# Mutating a nanobody against a DUF6894 domain-containing protein

The target was a DUF6894 domain-containing protein from a Hyphomicrobiaceae bacterium.

Target sequence: MRRRYFFHVKRGQVTILDQEGVELADIREAAREAARRGWEIAAHEALNGAPAGAGKIIIDDEWCTVLELPLQDIVDDRLPKVQPR

Starting nanobody, numbered sequentially along the chain: EVKLVESGGGLVQPGGSLRLSCAASGSIFPLFVMGWYRQTPGKQRDLVADIWFKSVKFYGDSVKGRFTISRDNTKNTVYLQMNSLKPEDTAVYYCYGEETFETPYWGQGTQVTVSS

Co-folded model of the target and the binder:
């Protein structure tokens, strides 16, 4: 059964809420989507020269938080990718 | 090319334990996902357990509480500790991995048989 999942991004004391969400098949698909979003955040920050910092993606469904994914877990193995010019 | 090599299968009595290992070679980076599926003849492969990144773990309902997945990224290896084994756990166990979110890799499989 598809559920709507919300992907909130916490950086330090600031949390940017995902108010729209997206319908996905299950929690494993939500974890995959969160990982993609975390990778995009890290790539954007690297391209713009922003320092890597502590953060996480908080995955809620319509009822509760179902998973938290630290950004370091997504990016530590992939962070030094060469940026295109 | 990523290659996955399983070990640790075998024959065990009900209530016994086994530990499966799967080593990945051919990747410079640890895989995003490593884990295990299992298959009995005539059925589809079912998720047993996988581990995403360092520590995010998922288990199939029938093994939850009995099996434990872990990984050692320095060895690019995933482990499945299987406790309280039942005849229903008899299957070929396949190592599974994803290097990125694009290409899955599969091992050749190792037989686990739970029988008296």
């Amino acid at each position: 059964m598809r559920r709507r999942y919300f992907f909130h991004v916490k950086r330090g004391q600031v949390t940017i809420l995902d108010q729209e969400g997206v319908e996905l098949a299950d929690i494993r698909e939500a974890a995959r989507e969160a990982a993609r979003r975390g990778w995009e955040i890290a790539a954007h920050e690297a391209l713009n020269g922003a320092p890597a910092g502590a953060g996480k993606i908080i995955i809620d469904d319509e009822w509760c938080t179902v998973l938290e994914l630290p950004l370091q877990d997504i990016v530590d193995d992939r962070l030094p990718k060469v940026q295109p010019r | 090319e990523v290659k996955l090599v399983e070990s640790g299968g075998g024959l065990v009595q009900p209530g016994g334990s086994l530990r499966l290992s799967c080593a990945a070679s051919g990747s410079i980076f640890p895989l995003f996902v490593m884990g295990w599926y299992r298959q009995t003849p005539g059925k589809q492969r079912d998720l047993v357990a996988d581990i995403w990144f360092k520590s995010v773990k998922f288990y199939g309902d029938s093994v939850k509480g009995r099996f434990t997945i872990s990984r050692d990224n320095t060895k690019n290896t995933v482990y499945l500790q299987m406790n309280s084994l039942k005849p229903e756990d008899t299957a070929v166990y396949y190592c599974y991995g994803e290097e990125t979110f694009e290409t899955p890799y599969w091992g050749q499989g190792t037989q686990v048989t739970v029988s008296s």

Every statement about binding here is a prediction drawn from a modeled interface, so structures and outcomes alike were computed rather than measured.

## 1. P30R

P30R, in the binder's CDR1, improved predicted binding over the starting design. The proline had rested against target D77, whereas the arginine lay against target D76 and hydrogen-bonded to the backbone of D73. A long, positively charged side chain plausibly suited this acidic stretch. Elsewhere, binder F32 shifted from target R78 to W39, and the binder's framework Y37 gained a hydrogen bond to target R28. This variant became the parent.

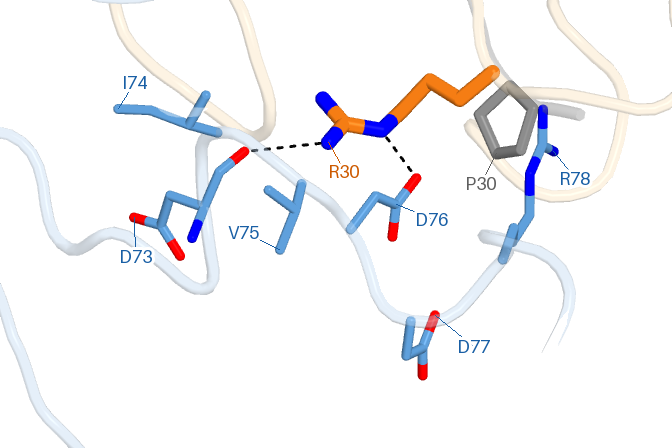
P30R beside target D73 through R78, with the old side chain in gray, the new one in orange and target residues in blue. These views use one predicted model apiece and draw its polar contacts as dashes; only those that persist from model to model count as bonds in the text.

## 2. F32D, W52E and F101W

Combining F32D in CDR1, W52E in CDR2 and F101W in CDR3 gave a variant that ranked far worse than the parent. In the parent, the three original rings had covered one helical face of the target: binder F32 on A35 and W39, binder W52 on R28, A31 and R32, and binder F101 on A35, R36 and W39. The variant could not be placed reliably and was dropped. Acids might look attractive near so many arginines, but they probably made poor substitutes for rings lying over alanines, and the bulkier W101 may also have contributed.

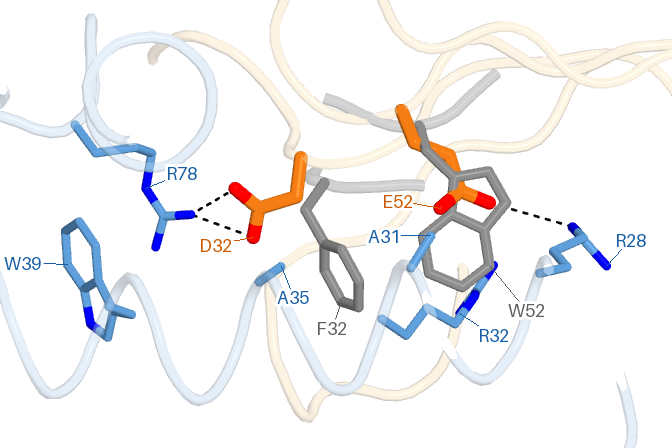
W52E and F32D with target R28, A31, R32, A35, W39 and R78.

## 3. F32Y and F101P

With F32Y in CDR1 and F101P in CDR3, predicted affinity was much higher. Binder Y32 kept the ring contacts with target A35 and W39, reached D77 and hydrogen-bonded to target R32. Binder P101 still met target R36 and W39 but exchanged A35 for R32. The hydroxyl offered a polar contact without sacrificing the ring, and proline may have stiffened CDR3, though their shares of the gain could not be separated. Both were carried forward.

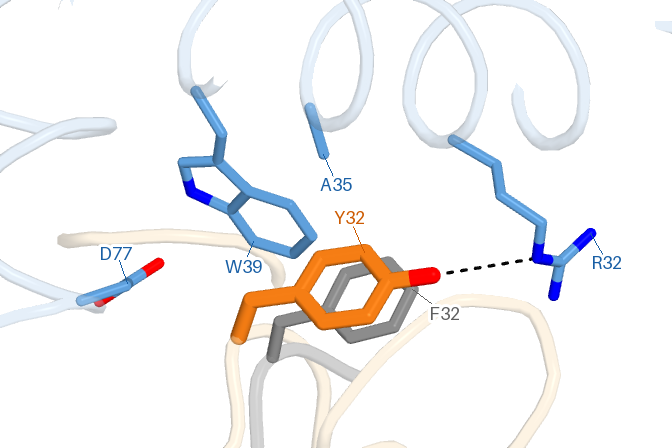
F32Y among target R32, A35, W39 and D77.

## 4. P104G

Predicted binding was essentially unchanged by P104G in CDR3. Neither proline nor glycine made lasting contact with the target. A salt bridge that the parent had formed between binder R30 and target D77 disappeared at no evident cost, and the parent was retained.

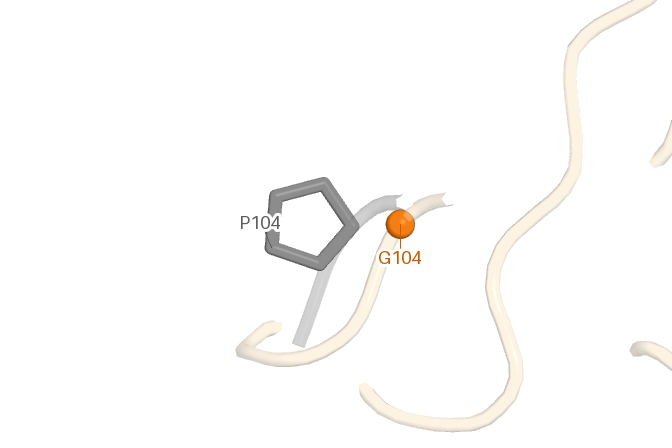
P104G, with no target residue near enough to be drawn.

## 5. F58W

The CDR2 mutation F58W scored about level with the parent. Binder F58 had lain against target I27 and R28, and tryptophan extended that footprint to A31 and L67. There was evidently room for a larger ring, but the extra coverage brought no clear benefit, so the parent stayed.

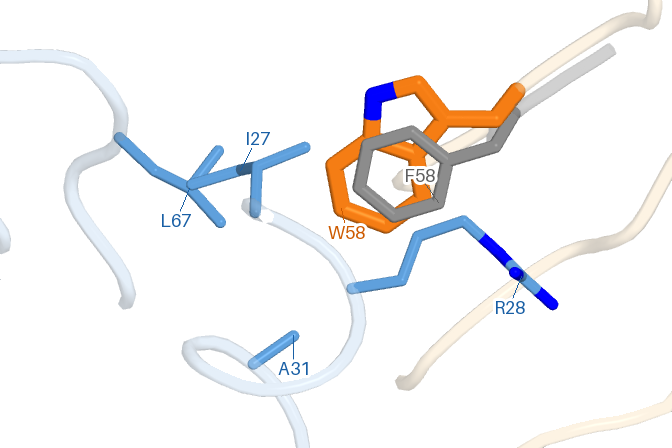
F58W next to target I27, R28, A31 and L67.

## 6. S27P, Y32R and D50E

A variant carrying S27P and Y32R in CDR1 and D50E in CDR2 scored far below the parent. Binder S27 had made no stable contact, but binder Y32 had engaged target R32, A35, W39 and D77, and binder D50 had formed a salt bridge with target R28. No trustworthy complex emerged to show what replaced them. An arginine facing target R32 could have been repelled, and the longer glutamate could have misaligned the salt bridge. None of the mutations was kept.

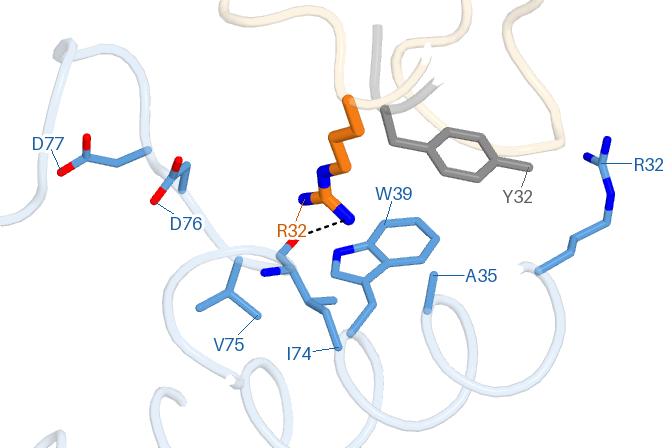
Y32R with target R32, A35, W39 and I74 through D77.

## 7. Y32F and F53L

Y32F in CDR1 together with F53L in CDR2 sharply reduced predicted binding. Without its hydroxyl, binder residue 32 stayed on target A35 and W39 but lost D77 and the hydrogen bond to R32. Binder F53 had spanned target A31, A35, L69 and I74; leucine held the latter pair and met D77 but no longer reached the alanines. Binder P101 also lost target R36. Either mutation could have loosened the fit, and a new salt bridge from binder K54 to target D73 did not compensate. The parent stood.

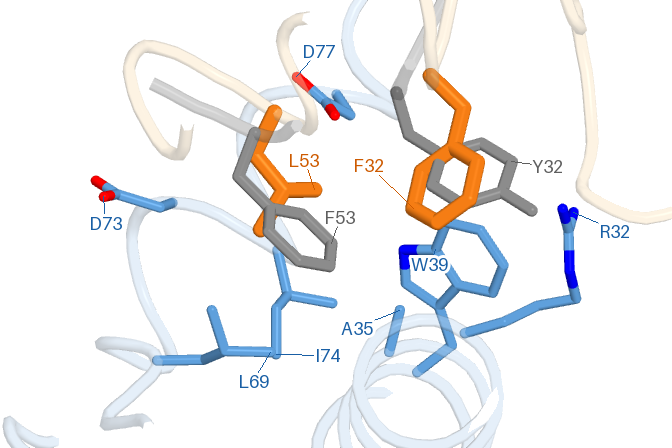
F53L and Y32F with target R32, A35, W39, L69, D73, I74 and D77.

## 8. R30P, W52L and F53L

The reversion R30P, joined by W52L and F53L in CDR2, ranked far lower than the parent. Binder R30 had hydrogen-bonded to the backbone of target D76 and paired with D77, whereas proline only grazed D77 and R78. Binder L52 sat on target A31 and A35, giving up R28 and R32, and binder L53 retained only L69 and I74. Binder Y32 and P101 also shed contacts, although binder K54 gained a salt bridge to target D76. The leucines were probably too small to replace the rings, but losing the arginine confounded that reading. The variant was discarded.

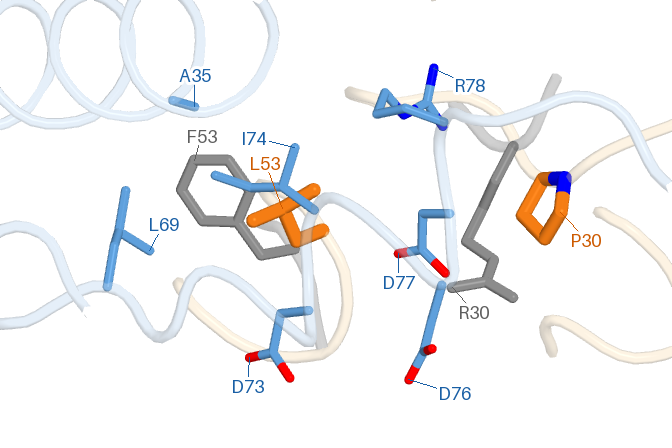
F53L and R30P with target A35, L69, D73, I74 and D76 through R78.

## 9. E99Y

E99Y in CDR3 left the ranking about where it was. The glutamate had only brushed target W39 and R78, while tyrosine lay against R78 and hydrogen-bonded to it. Meanwhile, binder F29 lost target R78, and binder R30 lost its salt bridge to target D77. The gains and losses may have canceled, and the parent kept its glutamate.

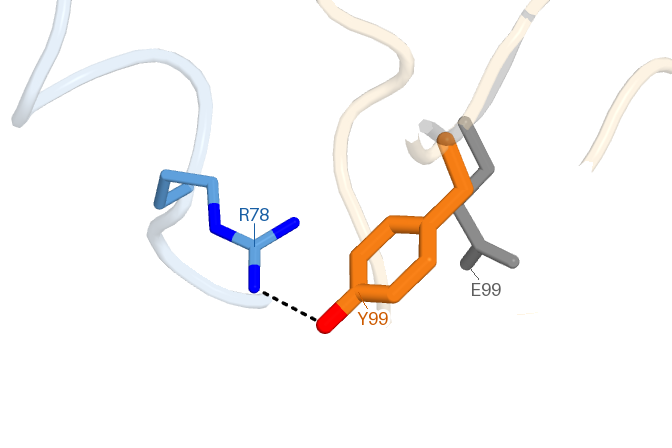
E99Y beside target R78.

## 10. F58Y

Predicted affinity was about the same with F58Y in CDR2. Tyrosine touched target I27 and R28 just as phenylalanine had, and its hydroxyl apparently found no partner on the target. The mutation was not adopted.

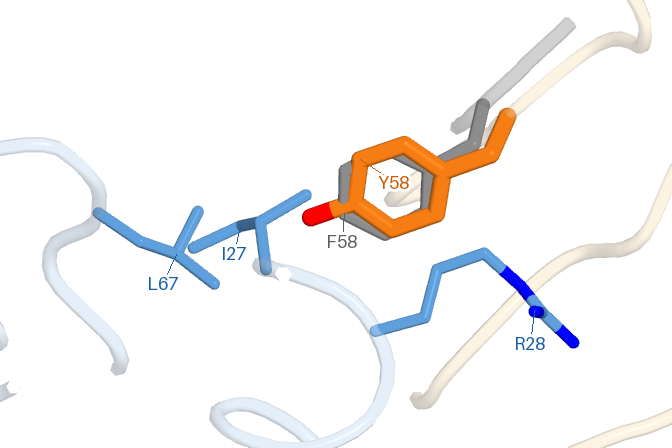
F58Y near target I27, R28 and L67.

## 11. Y32F, F58I and E102Q

Y32F, F58I and E102Q, one in each CDR, together ranked far worse. Binder F32 held on to target W39 alone, while binder I58 preserved the contacts with target I27 and R28. Neutral Q102 lost the salt bridge that binder E102 had made with target R36. Binder F53 also slipped off target A31, and binder P101 off R32 and R36. This second steep fall involving Y32F suggested that the hydroxyl mattered, though the lost charge was also a reasonable suspect. The parent remained in place.

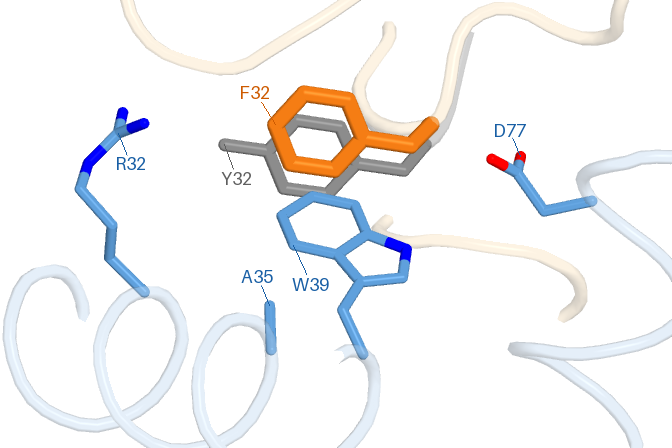
Y32F with target R32, A35, W39 and D77.

## 12. W52F, F58W and P104G

W52F and F58W in CDR2, with P104G in CDR3, scored above the parent. Binder F52 kept target A31 and R32 but released R28, while binder W58 covered target I27 and R28 and added A31. Binder G104 remained out of contact. Since F58W and P104G had each been neutral alone, the gain seemed to come from W52F or from the combination. Perhaps a smaller ring at 52 complemented a larger one at 58 around target A31. All three mutations passed into the new parent.

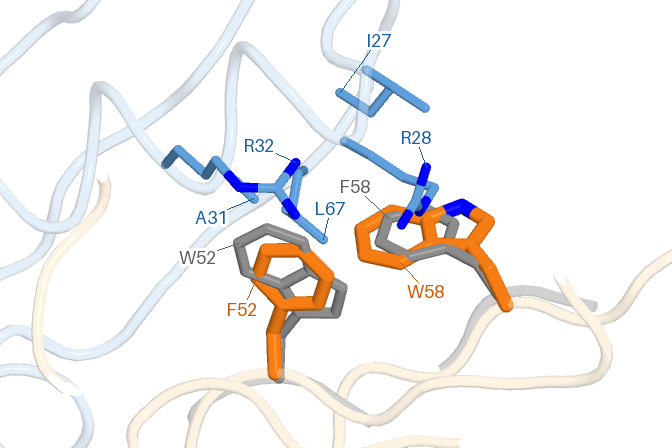
W52F and F58W with target I27, R28, A31, R32 and L67.

## 13. D50S and F53L

Predicted binding was greatly reduced by the CDR2 pair D50S and F53L. The variant had no dependable orientation on the target, leaving only the parent's contacts to reason from. Serine removed the charge that had paired with target R28, and leucine replaced the ring spanning target A31, A35, L69 and I74. Either loss might have been enough, and neither mutation was kept.

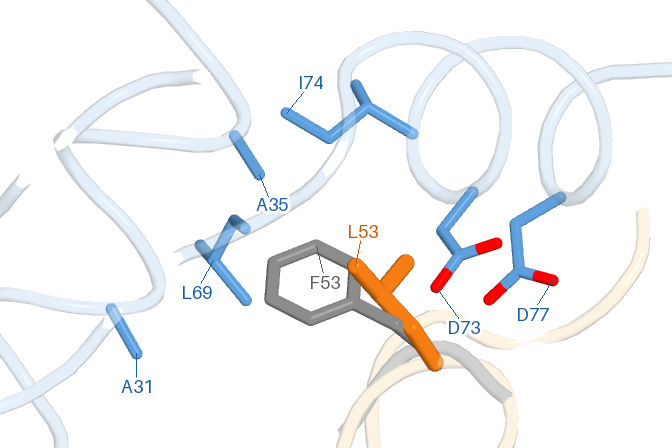
F53L among target A31, A35, L69, D73, I74 and D77.

## 14. I28R, Y32R and V56I

The variant with I28R and Y32R in CDR1 and V56I in CDR2 ranked much lower. In the parent, binder I28 had made a main-chain hydrogen bond with target K81, binder V56 had touched target L67, and binder Y32 had nestled among target R32, A35, W39 and D77. As with the earlier Y32R variant, no convincing complex was obtained. Replacing the ring with a positive charge near the target's arginines was a plausible cause, though never tested alone. The parent was retained.

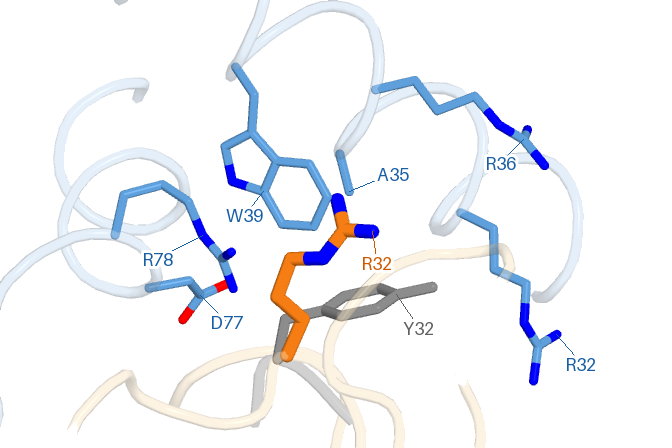
Y32R, with the variant laid onto the parent's pose, beside target R32, A35, R36, W39, D77 and R78.

## 15. V33L

V33L in CDR1 made no appreciable difference to predicted binding. Valine had made no persistent contact, and leucine only just reached target R32. Binder F52 traded target R32 for R28, and binder F29 lost target L79. This looked like a minor rearrangement, and it was not carried forward.

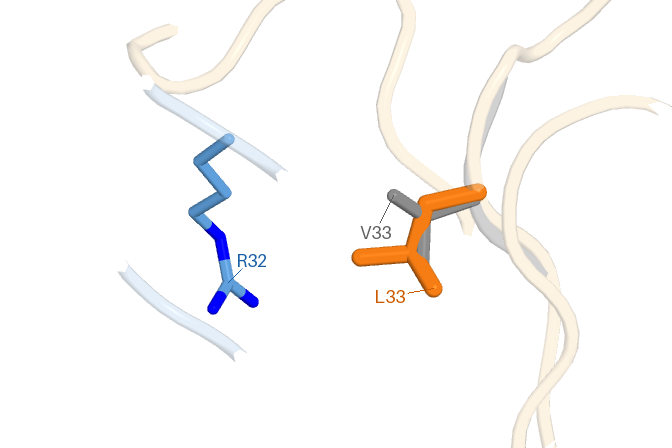
V33L beside target R32.

## 16. K57T

With K57T in CDR2, the variant ranked alongside the parent. Neither side chain engaged the target steadily, which probably explained the tolerance. Binder R30 lost its hydrogen bond to the backbone of target D73 without apparent penalty, and the parent stayed.

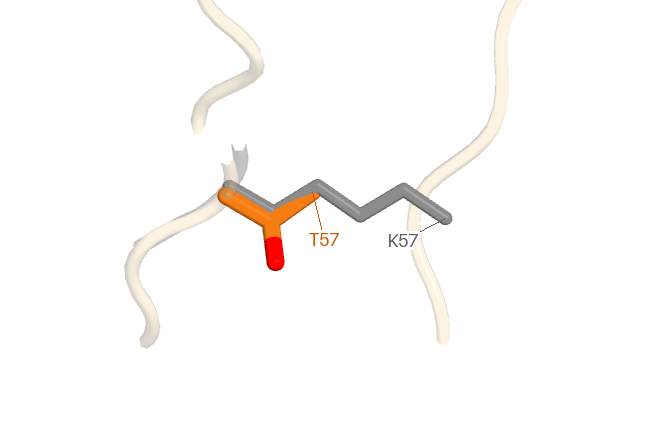
K57T, with no target residue close enough to be shown.

## The resulting design

The best design was variant 12, which carried P30R, F32Y, W52F, F58W, F101P and P104G and ranked far better than the start.

Final sequence: EVKLVESGGGLVQPGGSLRLSCAASGSIFRLYVMGWYRQTPGKQRDLVADIFFKSVKWYGDSVKGRFTISRDNTKNTVYLQMNSLKPEDTAVYYCYGEETPETGYWGQGTQVTVSS

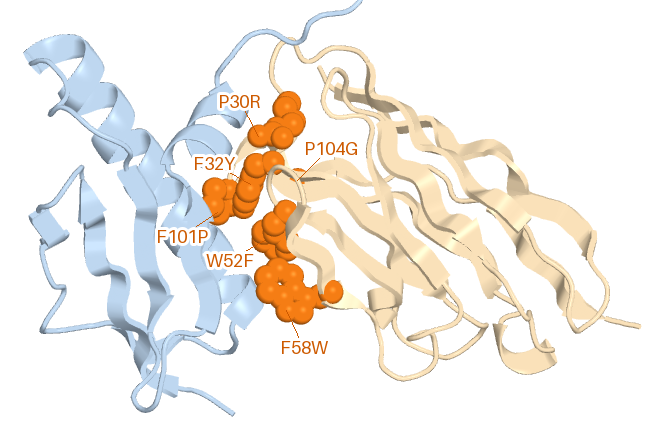
The whole final complex, with the target in pale blue, the binder in pale orange and side chains that differ from the start as orange spheres.

## What the predictions favored

The predictions favored aromatic rings over the target's helical face around A31 and A35, surrounded by complementary charges. At binder position 32 that meant tyrosine, although its hydrogen bond to target R32 was absent from the final model, so packing may have mattered as much. Binder F53 linked the alanines to target L69 and I74, and binder F52 and W58 did well together, with position 58 also tolerating phenylalanine or tyrosine. Proline at binder 101, introduced alongside Y32, fitted against target R32, R36 and W39.

Around this core, binder D50, E98 and E102 paired with target R28, R32 and R36, respectively, although E98 was never mutated. Arginine at binder 30, facing the target's acidic D73, D76 and D77, was the only single mutation to improve predicted binding.

The changes to avoid, all inferred from combined mutations, were charge or loss of the hydroxyl at binder 32, leucine or glutamate at 52, leucine at 53, and disturbing the acids at 50 and 102. Single mutations at binder 33, 57, 58, 99 and 104 changed little, even where they added contacts. Higher predicted affinity went with keeping both the aromatic core and its surrounding charge pairs intact.